# Side-chain replacements in a minibinder against a Staphylococcus iron-sulfur cluster-binding protein

The target is an iron-sulfur cluster-binding protein from Staphylococcus, possibly just one domain of it.

Target sequence: MAKKPIQRNAIIALAHFKEEDAIPDLKEVAENDPRPLIRATAFWAIGQIQGDLAKPYIMAHYENEDEEVQIEMLKGLEMRRDG

Starting minibinder: DDDDDDRVLFILAKLLVKLAEKIIDKLEDLAESGDNEEAKKVAGEGISKFKPIVDDFKEEVDDGDDDDDAARRIFYALEDFLYYLEYFKEIISQ

The predicted pose of the binder on its target:
Amino acid sequence: MAKKPIQRNAIIALAHFKEEDAIPDLKEVAENDPRPLIRATAFWAIGQIQGDLAKPYIMAHYENEDEEVQIEMLKGLEMRRDG
Amino acid sequence: DDDDDDRVLFILAKLLVKLAEKIIDKLEDLAESGDNEEAKKVAGEGISKFKPIVDDFKEEVDDGDDDDDAARRIFYALEDFLYYLEYFKEIISQ
């Protein structure tokens, strides 16, 4: 059973809808999940939901992360797009 | 073995229930108060189709003491749910 794709898609959906209520749980996932893909997606989503408000939080965690996660942390802080 | 952590699945499922409830509220507002009759019709059809899925999903999340069957049912509901969320994102954005 492939749990990573569905969990990643769930996080992406929360970001697409700008779900602010998800932020505390997304932070817990971003900080504690052993899987870089899941942490990266969670950090990206926090940046997409909160925009500039997320920057201090993202930067506080940036240096302690894998390079793969760091890339997505920065991408999440880029200007978000709503269709 | 870390990839099989059902804890994160249940965390995400609960978050999606909250999101779904907000989307249903927006669709209900559109169906009742919208100025566009076609948009109101689409919102009403969406509520009829989407709300039972959300109600079933919410019950599975609340009953999460049956690990194997609950996890499978949550995966199933989550796939359907994400499909409908993307569809309604298009409608709500208009």

All structures here, and all verdicts on whether binding goes up, down or nowhere, are computed rather than measured.

## Round 1

D5E/V8T/N36S/I53L appears to improve predicted binding, and becomes the current lead. On the binder's first helix, Asp5 only grazes the target's Gln7, whereas the longer Glu5 rests against the target's Arg35. Thr8 keeps valine's contact with the target's Val29 and adds a hydrogen bond to its Asp33. A valine-sized side chain with a hydroxyl plausibly suits this partly polar spot. Binder positions 36 and 53 make no lasting target contact, and no single replacement can be credited.

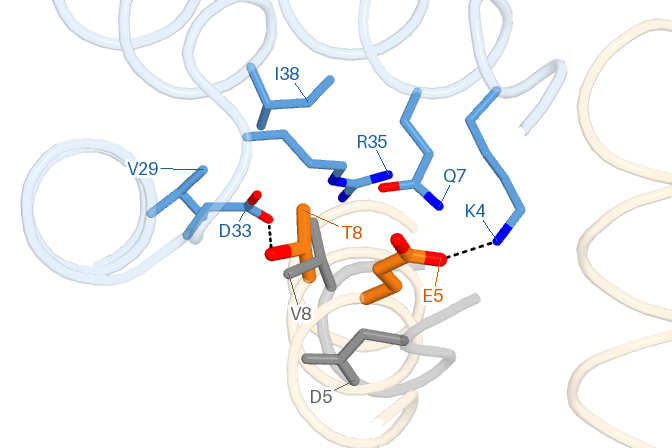
V8T and D5E near the target's Gln7, Val29, Asp33 and Arg35, with old side chains gray, new ones orange and target residues blue. Only one of the repeated predictions is pictured each time, with dashes for its possible hydrogen bonds; the text goes by what most predictions agree on, which may be fewer bonds.

## Round 2

L15A/G46S/E60L favors binding in the model and is carried forward. In helix 1, Leu15 lies against the target's Leu14, Ala22 and Asp25, while Ala15 reaches only Leu14. Elsewhere, binder Leu19 picks up the target's Glu19, and binder Leu85 regains a contact with the target's Phe17 that it lost in round 1. The smaller side chain may let the helices settle, though the helix 2 replacements, which stay off the target, could matter too.

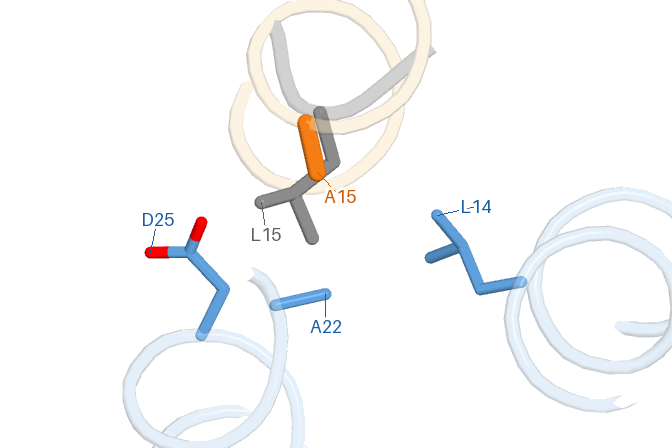
L15A beside the target's Leu14, Ala22 and Asp25.

## Round 3

With E38R/F81T, predicted affinity rises, making this the current lead. Neither binder position, in helices 2 and 3 respectively, holds a target contact before or after. However, the binder's Leu19, Leu78 and Leu82 gain contacts with the target's Leu14, Ala10 and Ile6, in that order. An indirect adjustment of the helical bundle is my guess, since direct contacts don't explain it.

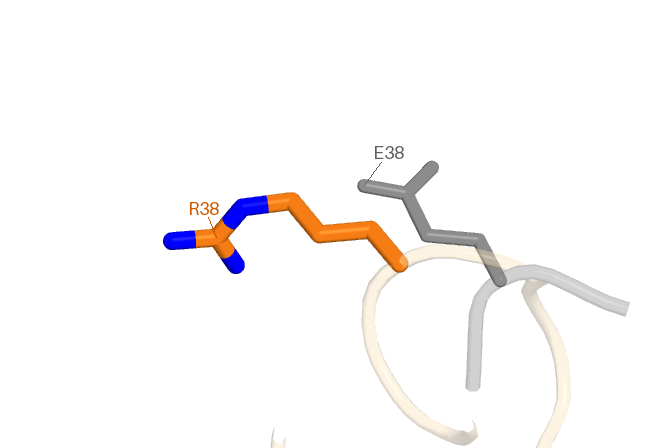
E38R, with no target residue close enough to draw.

## Round 4

For the F75H/Y76A variant, we'd expect binding on par with the current lead's, so the lead stays. In helix 3, His75 leans on the target's Ile6 just as phenylalanine does, and binder position 76 has no regular target partner. A more polar ring seems acceptable here.

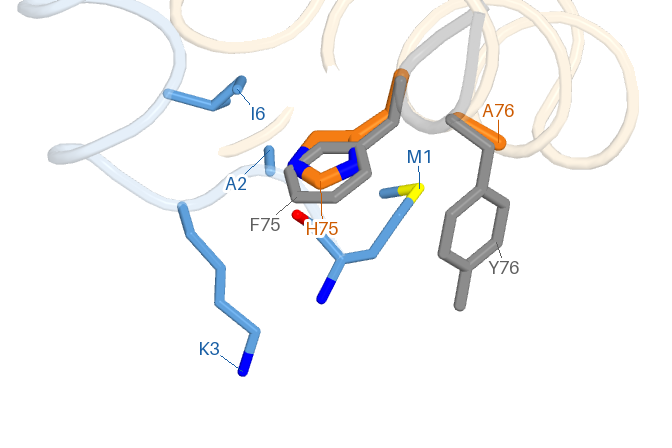
F75H and Y76A near the target's Met1, Ala2, Lys3 and Ile6.

## Round 5

When you put E5Y/T8Y/K22H into the binder, predicted affinity falls, and the variant is dropped. In the current lead, binder Glu5 forms a salt bridge with the target's Arg35. Tyr5 still touches that arginine but cannot pair with its charge. Tyr8 contacts the target's Val29, Asn32 and Asp33 without threonine's hydrogen bond. His22 trades lysine's salt bridges to the target's Glu19 and Asp21 for a hydrogen bond and packing. The binder also shifts on the target, so both added bulk and lost charge pairing are suspects.

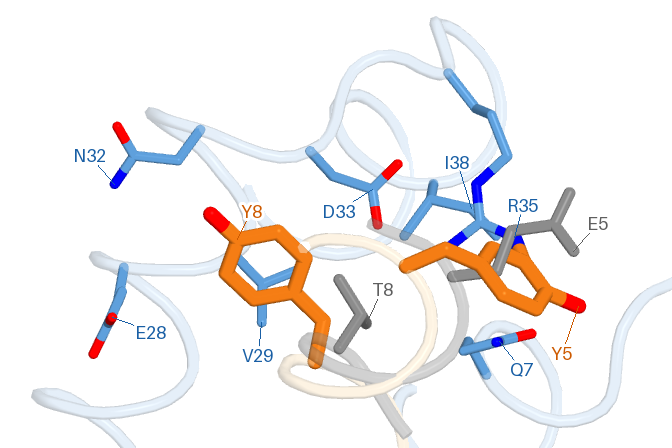
T8Y and E5Y among the target's Gln7, Val29, Asn32, Asp33 and Arg35.

## Round 6

For predicted binding, L16F/E79M/L82I is detrimental, and is not kept. Binder Phe16 adds the target's Ala13 to leucine's partners, Ala10 and Leu14, and Met79 engages the target's Ile6 more than glutamate does. But Ile82 loses the target's Asn9, and binder Leu19 loses the target's Leu14. My inference is that this nonpolar surface cares about shape, and extra hydrophobic bulk doesn't guarantee a fit.

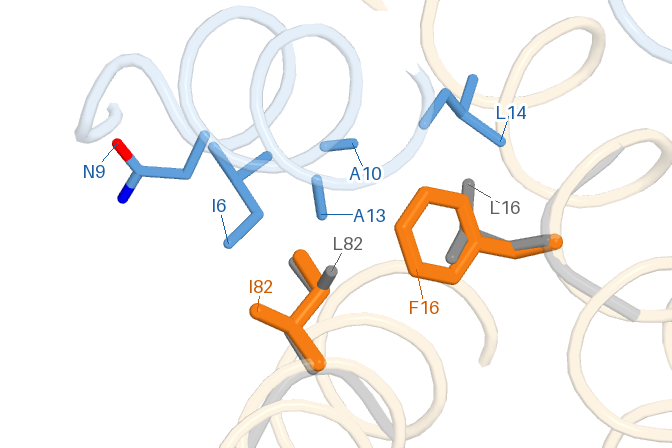
L82I and L16F against the target's Ile6, Asn9, Ala10, Ala13 and Leu14.

## Round 7

A15K/K22N/K89L appears to impair predicted binding severely, so it is discarded. Binder Lys15 reaches well beyond alanine, even forming a salt bridge with the target's Asp25. Meanwhile Asn22 offers just a hydrogen bond to the target's Glu19 in place of lysine's salt bridges. In helix 3, Leu89 abandons lysine's hydrogen bond to the target's His16 and its packing on His16 and Phe17. Those losses may outweigh the new charge pair, or position 15 may simply prefer something small.

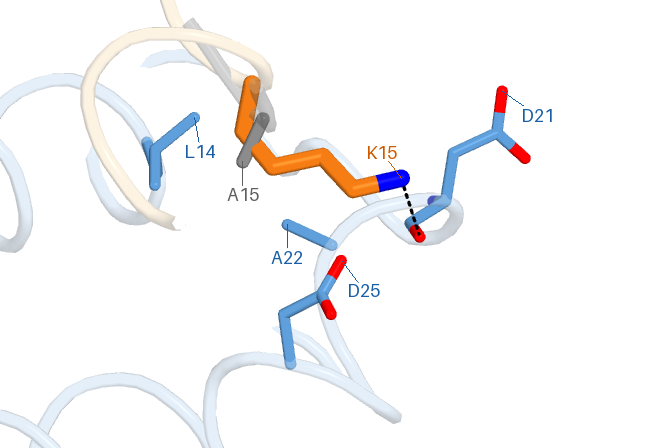
A15K with the target's Leu14, Asp21, Ala22 and Asp25.

## Round 8

E5D/F75Y has a neutral influence on modelled binding, leaving the current lead in place. Binder Asp5 retains glutamate's salt bridge to the target's Arg35 and the backbone hydrogen bond with its Gln7. It does little in the starting design, so its usefulness seems to depend on its surroundings. Binder Tyr75 keeps the target's Ile6 and adds Lys3, with no evident net benefit.

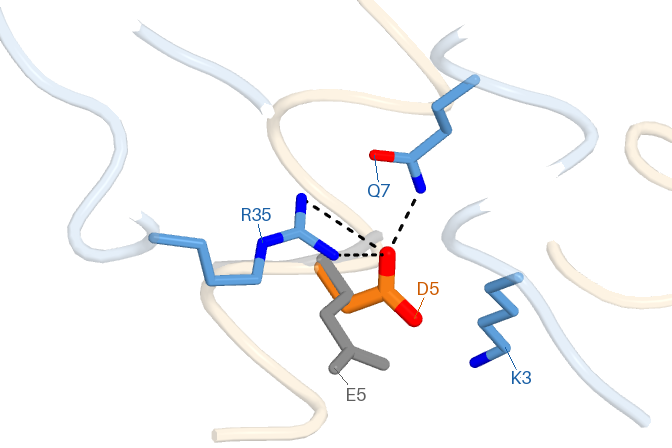
E5D near the target's Lys3, Gln7 and Arg35.

## Round 9

With L9A/L19I/L78Q, computed affinity drops sharply, and the variant is set aside. Binder position 9 is a marginal contact either way, and Ile19 keeps leucine's target partners, Leu14, Phe17 and Glu19. The clearest change is in helix 3, where Leu78 sits on the target's Ile6 and Ala10 but Gln78 only skims the surface. A polar amide likely suits that nonpolar patch poorly, although it isn't tested alone. The binder's Leu12, Leu16 and Leu85 also lose contacts.

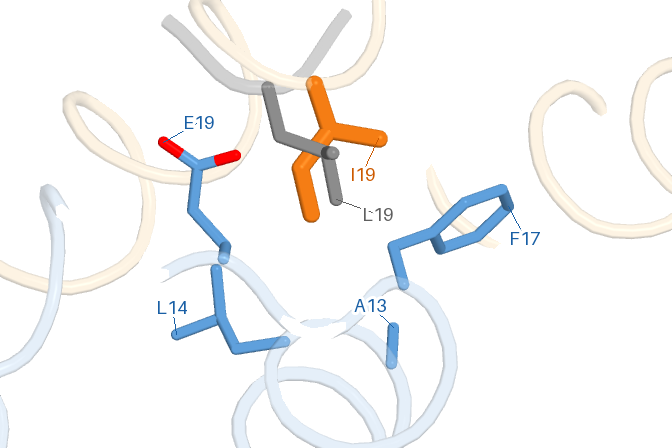
L19I by the target's Ala13, Leu14, Phe17 and Glu19.

## Round 10

For E32K/E79K, we'd expect about the same binding as the current lead's, which is retained. Binder position 32 stays clear of the target. Lys79 rests on the target's Ile6, which glutamate merely brushes. Neither glutamate has a salt bridge to the target to lose, which may be why the charge reversals are tolerated.

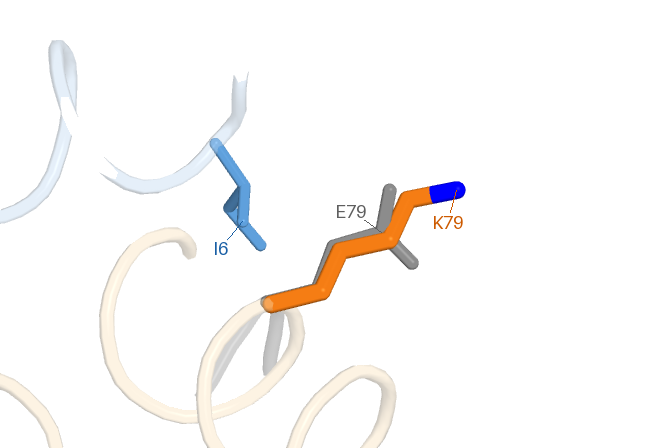
E79K next to the target's Ile6.

## Round 11

Put D2E/D4G/F75K/K89R into the binder and predicted affinity holds, so nothing is carried forward. Binder position 2 remains out of contact. Gly4 largely gives up aspartate's packing on the target's Pro34, and Lys75 all but lets go of the target's Ile6, suggesting both contacts are dispensable. Arg89 loses lysine's hydrogen bond but still lies across the target's His16 and Phe17.

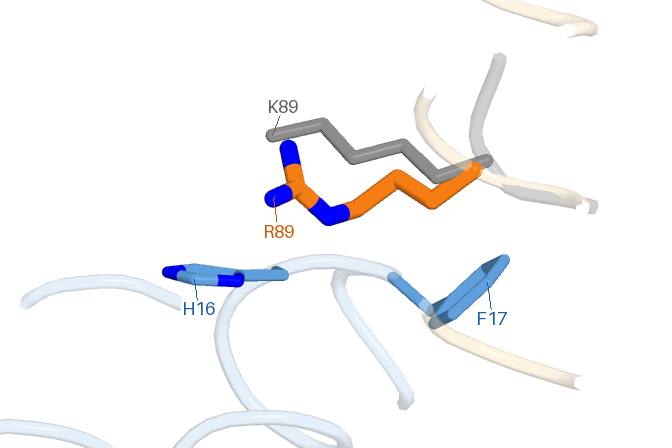
K89R at the target's His16 and Phe17.

## Round 12

For modelled binding, R7M/L16Q is strongly detrimental, and the current lead stands. Binder Met7 forfeits arginine's salt bridge to the target's Glu28. Gln16 still meets the target's Ala10 and Leu14, and hydrogen-bonds to the Ala10 backbone, but it brings a polar group onto a hydrophobic surface. The binder changes position, and its Glu5 loses the salt bridge to the target's Arg35. Together with round 6, this hints that leucine has the size and character binder position 16 needs.

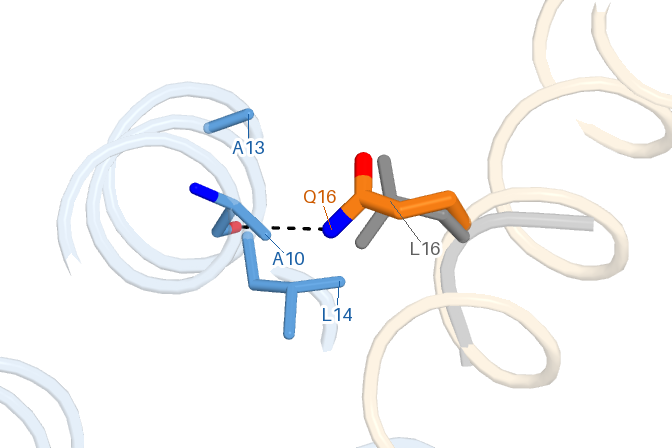
L16Q facing the target's Ala10, Ala13 and Leu14.

## Round 13

D1Q/E5Y/L9A/L82E appears to weaken predicted binding greatly, and is also left behind. Binder Gln1 loses a faint touch on the target's Pro34, while Ala9 moves onto the target's Ile6 and Gln7. Tyr5 keeps none of glutamate's contacts, though binder Asp6 takes over the pairing with the target's Arg35. Glu82 no longer engages the target at all, where leucine covers its Ile6, Asn9 and Ala10. The cost of burying a carboxylate there is a plausible contributor.

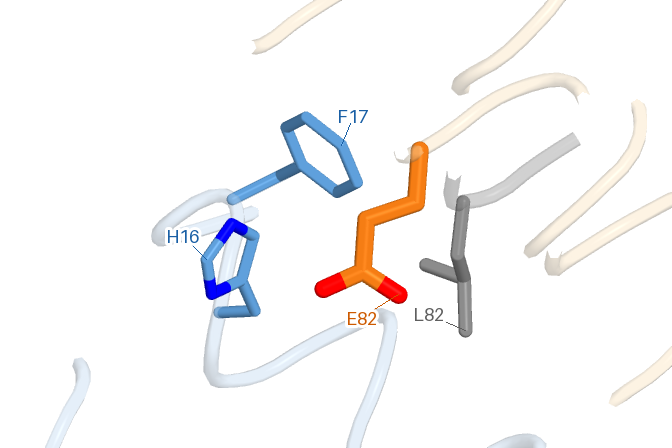
L82E, with the old binder laid onto the new pose, shown with the target's His16 and Phe17.

## Round 14

D35K/K89R has a neutral effect on computed binding, so the current lead is unchanged. Binder position 35 sits in a loop with no sustained target contact. Arg89 again preserves the packing on the target's His16 and Phe17 without the hydrogen bond, so a long basic side chain may matter more than that bond.

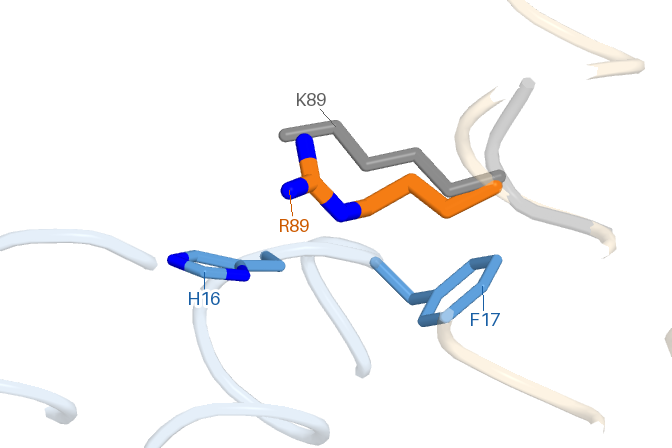
K89R alongside the target's His16 and Phe17.

## Round 15

With D1N/R7K/L12M/L78I, predicted affinity stays about where it was, and the variant isn't adopted. Binder position 1 still just grazes the target's Pro34. Lys7 lacks arginine's salt bridge to the target's Glu28, which makes binder position 16 the likelier problem in round 12. Met12 keeps the target's Ala10 and Ile11, exchanging Gln7 and Val29 for Leu14, Asp25 and Leu26. Ile78 holds the target's Ile6 but not Ala10. Both remain nonpolar and similar in size to leucine, which probably helps.

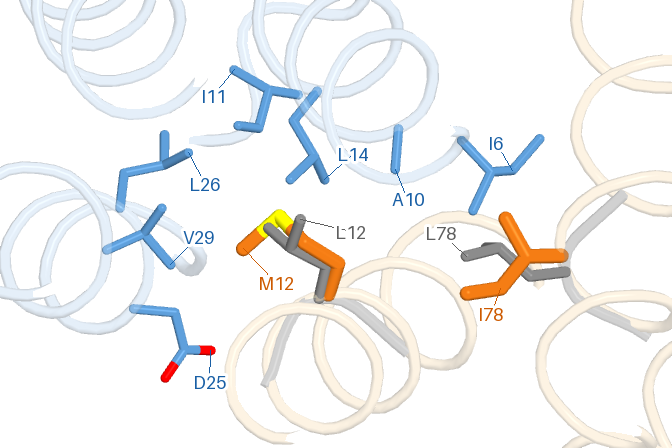
L12M and L78I with the target's Ile6, Ala10, Ile11, Leu14, Asp25, Leu26 and Val29.

## Round 16

For D4Q/K18G/L78F, we'd expect much weaker binding than the current lead's, so it is not kept. Binder Gln4 adds the target's Asn32 to the Pro34 contact, and position 18 barely reaches the target's Glu19 either way. Phe78 keeps leucine's target partners, Ile6 and Ala10, yet binder Leu12 and Leu16 both come off Ala10, and Leu16 also leaves the target's Leu14. The ring may wedge the surfaces apart, or Gly18 may destabilize helix 1.

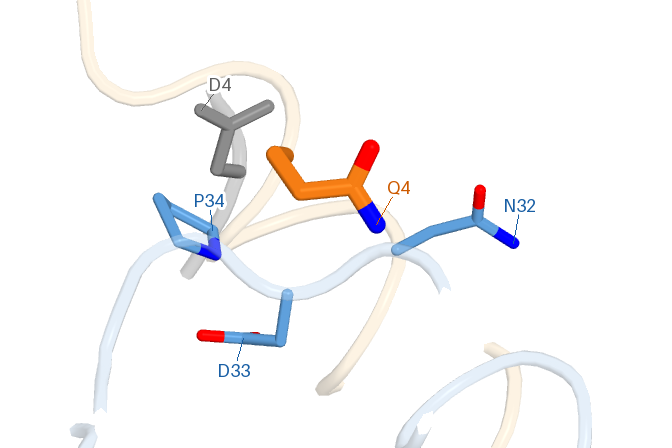
D4Q near the target's Asn32, Asp33 and Pro34.

## What this target wants from a binder

The best design comes from round 3 and carries D5E/V8T/L15A/N36S/E38R/G46S/I53L/E60L/F81T. It is predicted to bind far better than the start, with a confidently modelled interface.

Final minibinder: DDDDEDRTLFILAKALVKLAEKIIDKLEDLAESGDSERAKKVAGESISKFKPLVDDFKELVDDGDDDDDAARRIFYALEDTLYYLEYFKEIISQ

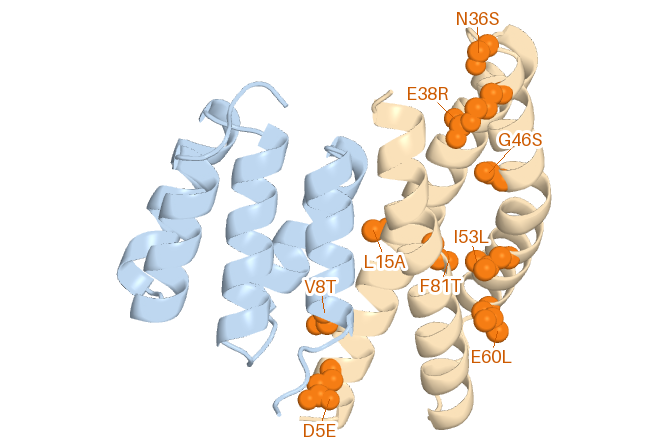
The whole final complex, target pale blue and binder pale orange, with side chains that differ from the start as orange spheres.

The predictions favor a leucine-rich face on binder helices 1 and 3. Binder positions 12, 16, 19, 78 and 82 cover the target's Ile6, Ala10, Ile11, Leu14 and Phe17, with the binder's Ile23 and Leu85 also meeting Phe17. Medium-sized nonpolar side chains suit this core, with Met12 and Ile78 tolerated together and a small alanine at 15.

Around the edge, the models favor an acid at binder position 5 for the target's Arg35, threonine at 8 for its Val29 and Asp33, lysine at 22 for its Glu19 and Asp21, and lysine or arginine at 89 for its His16 and Phe17. Binder positions 75 and 79 are permissive.

The things to avoid appear to be polar or charged groups at binder positions 16, 78 and 82, aromatic rings at 5, 8, 16 and 78, and loss of the basic side chains at 22 and 89. Every round combines replacements, so each of these preferences is an inference.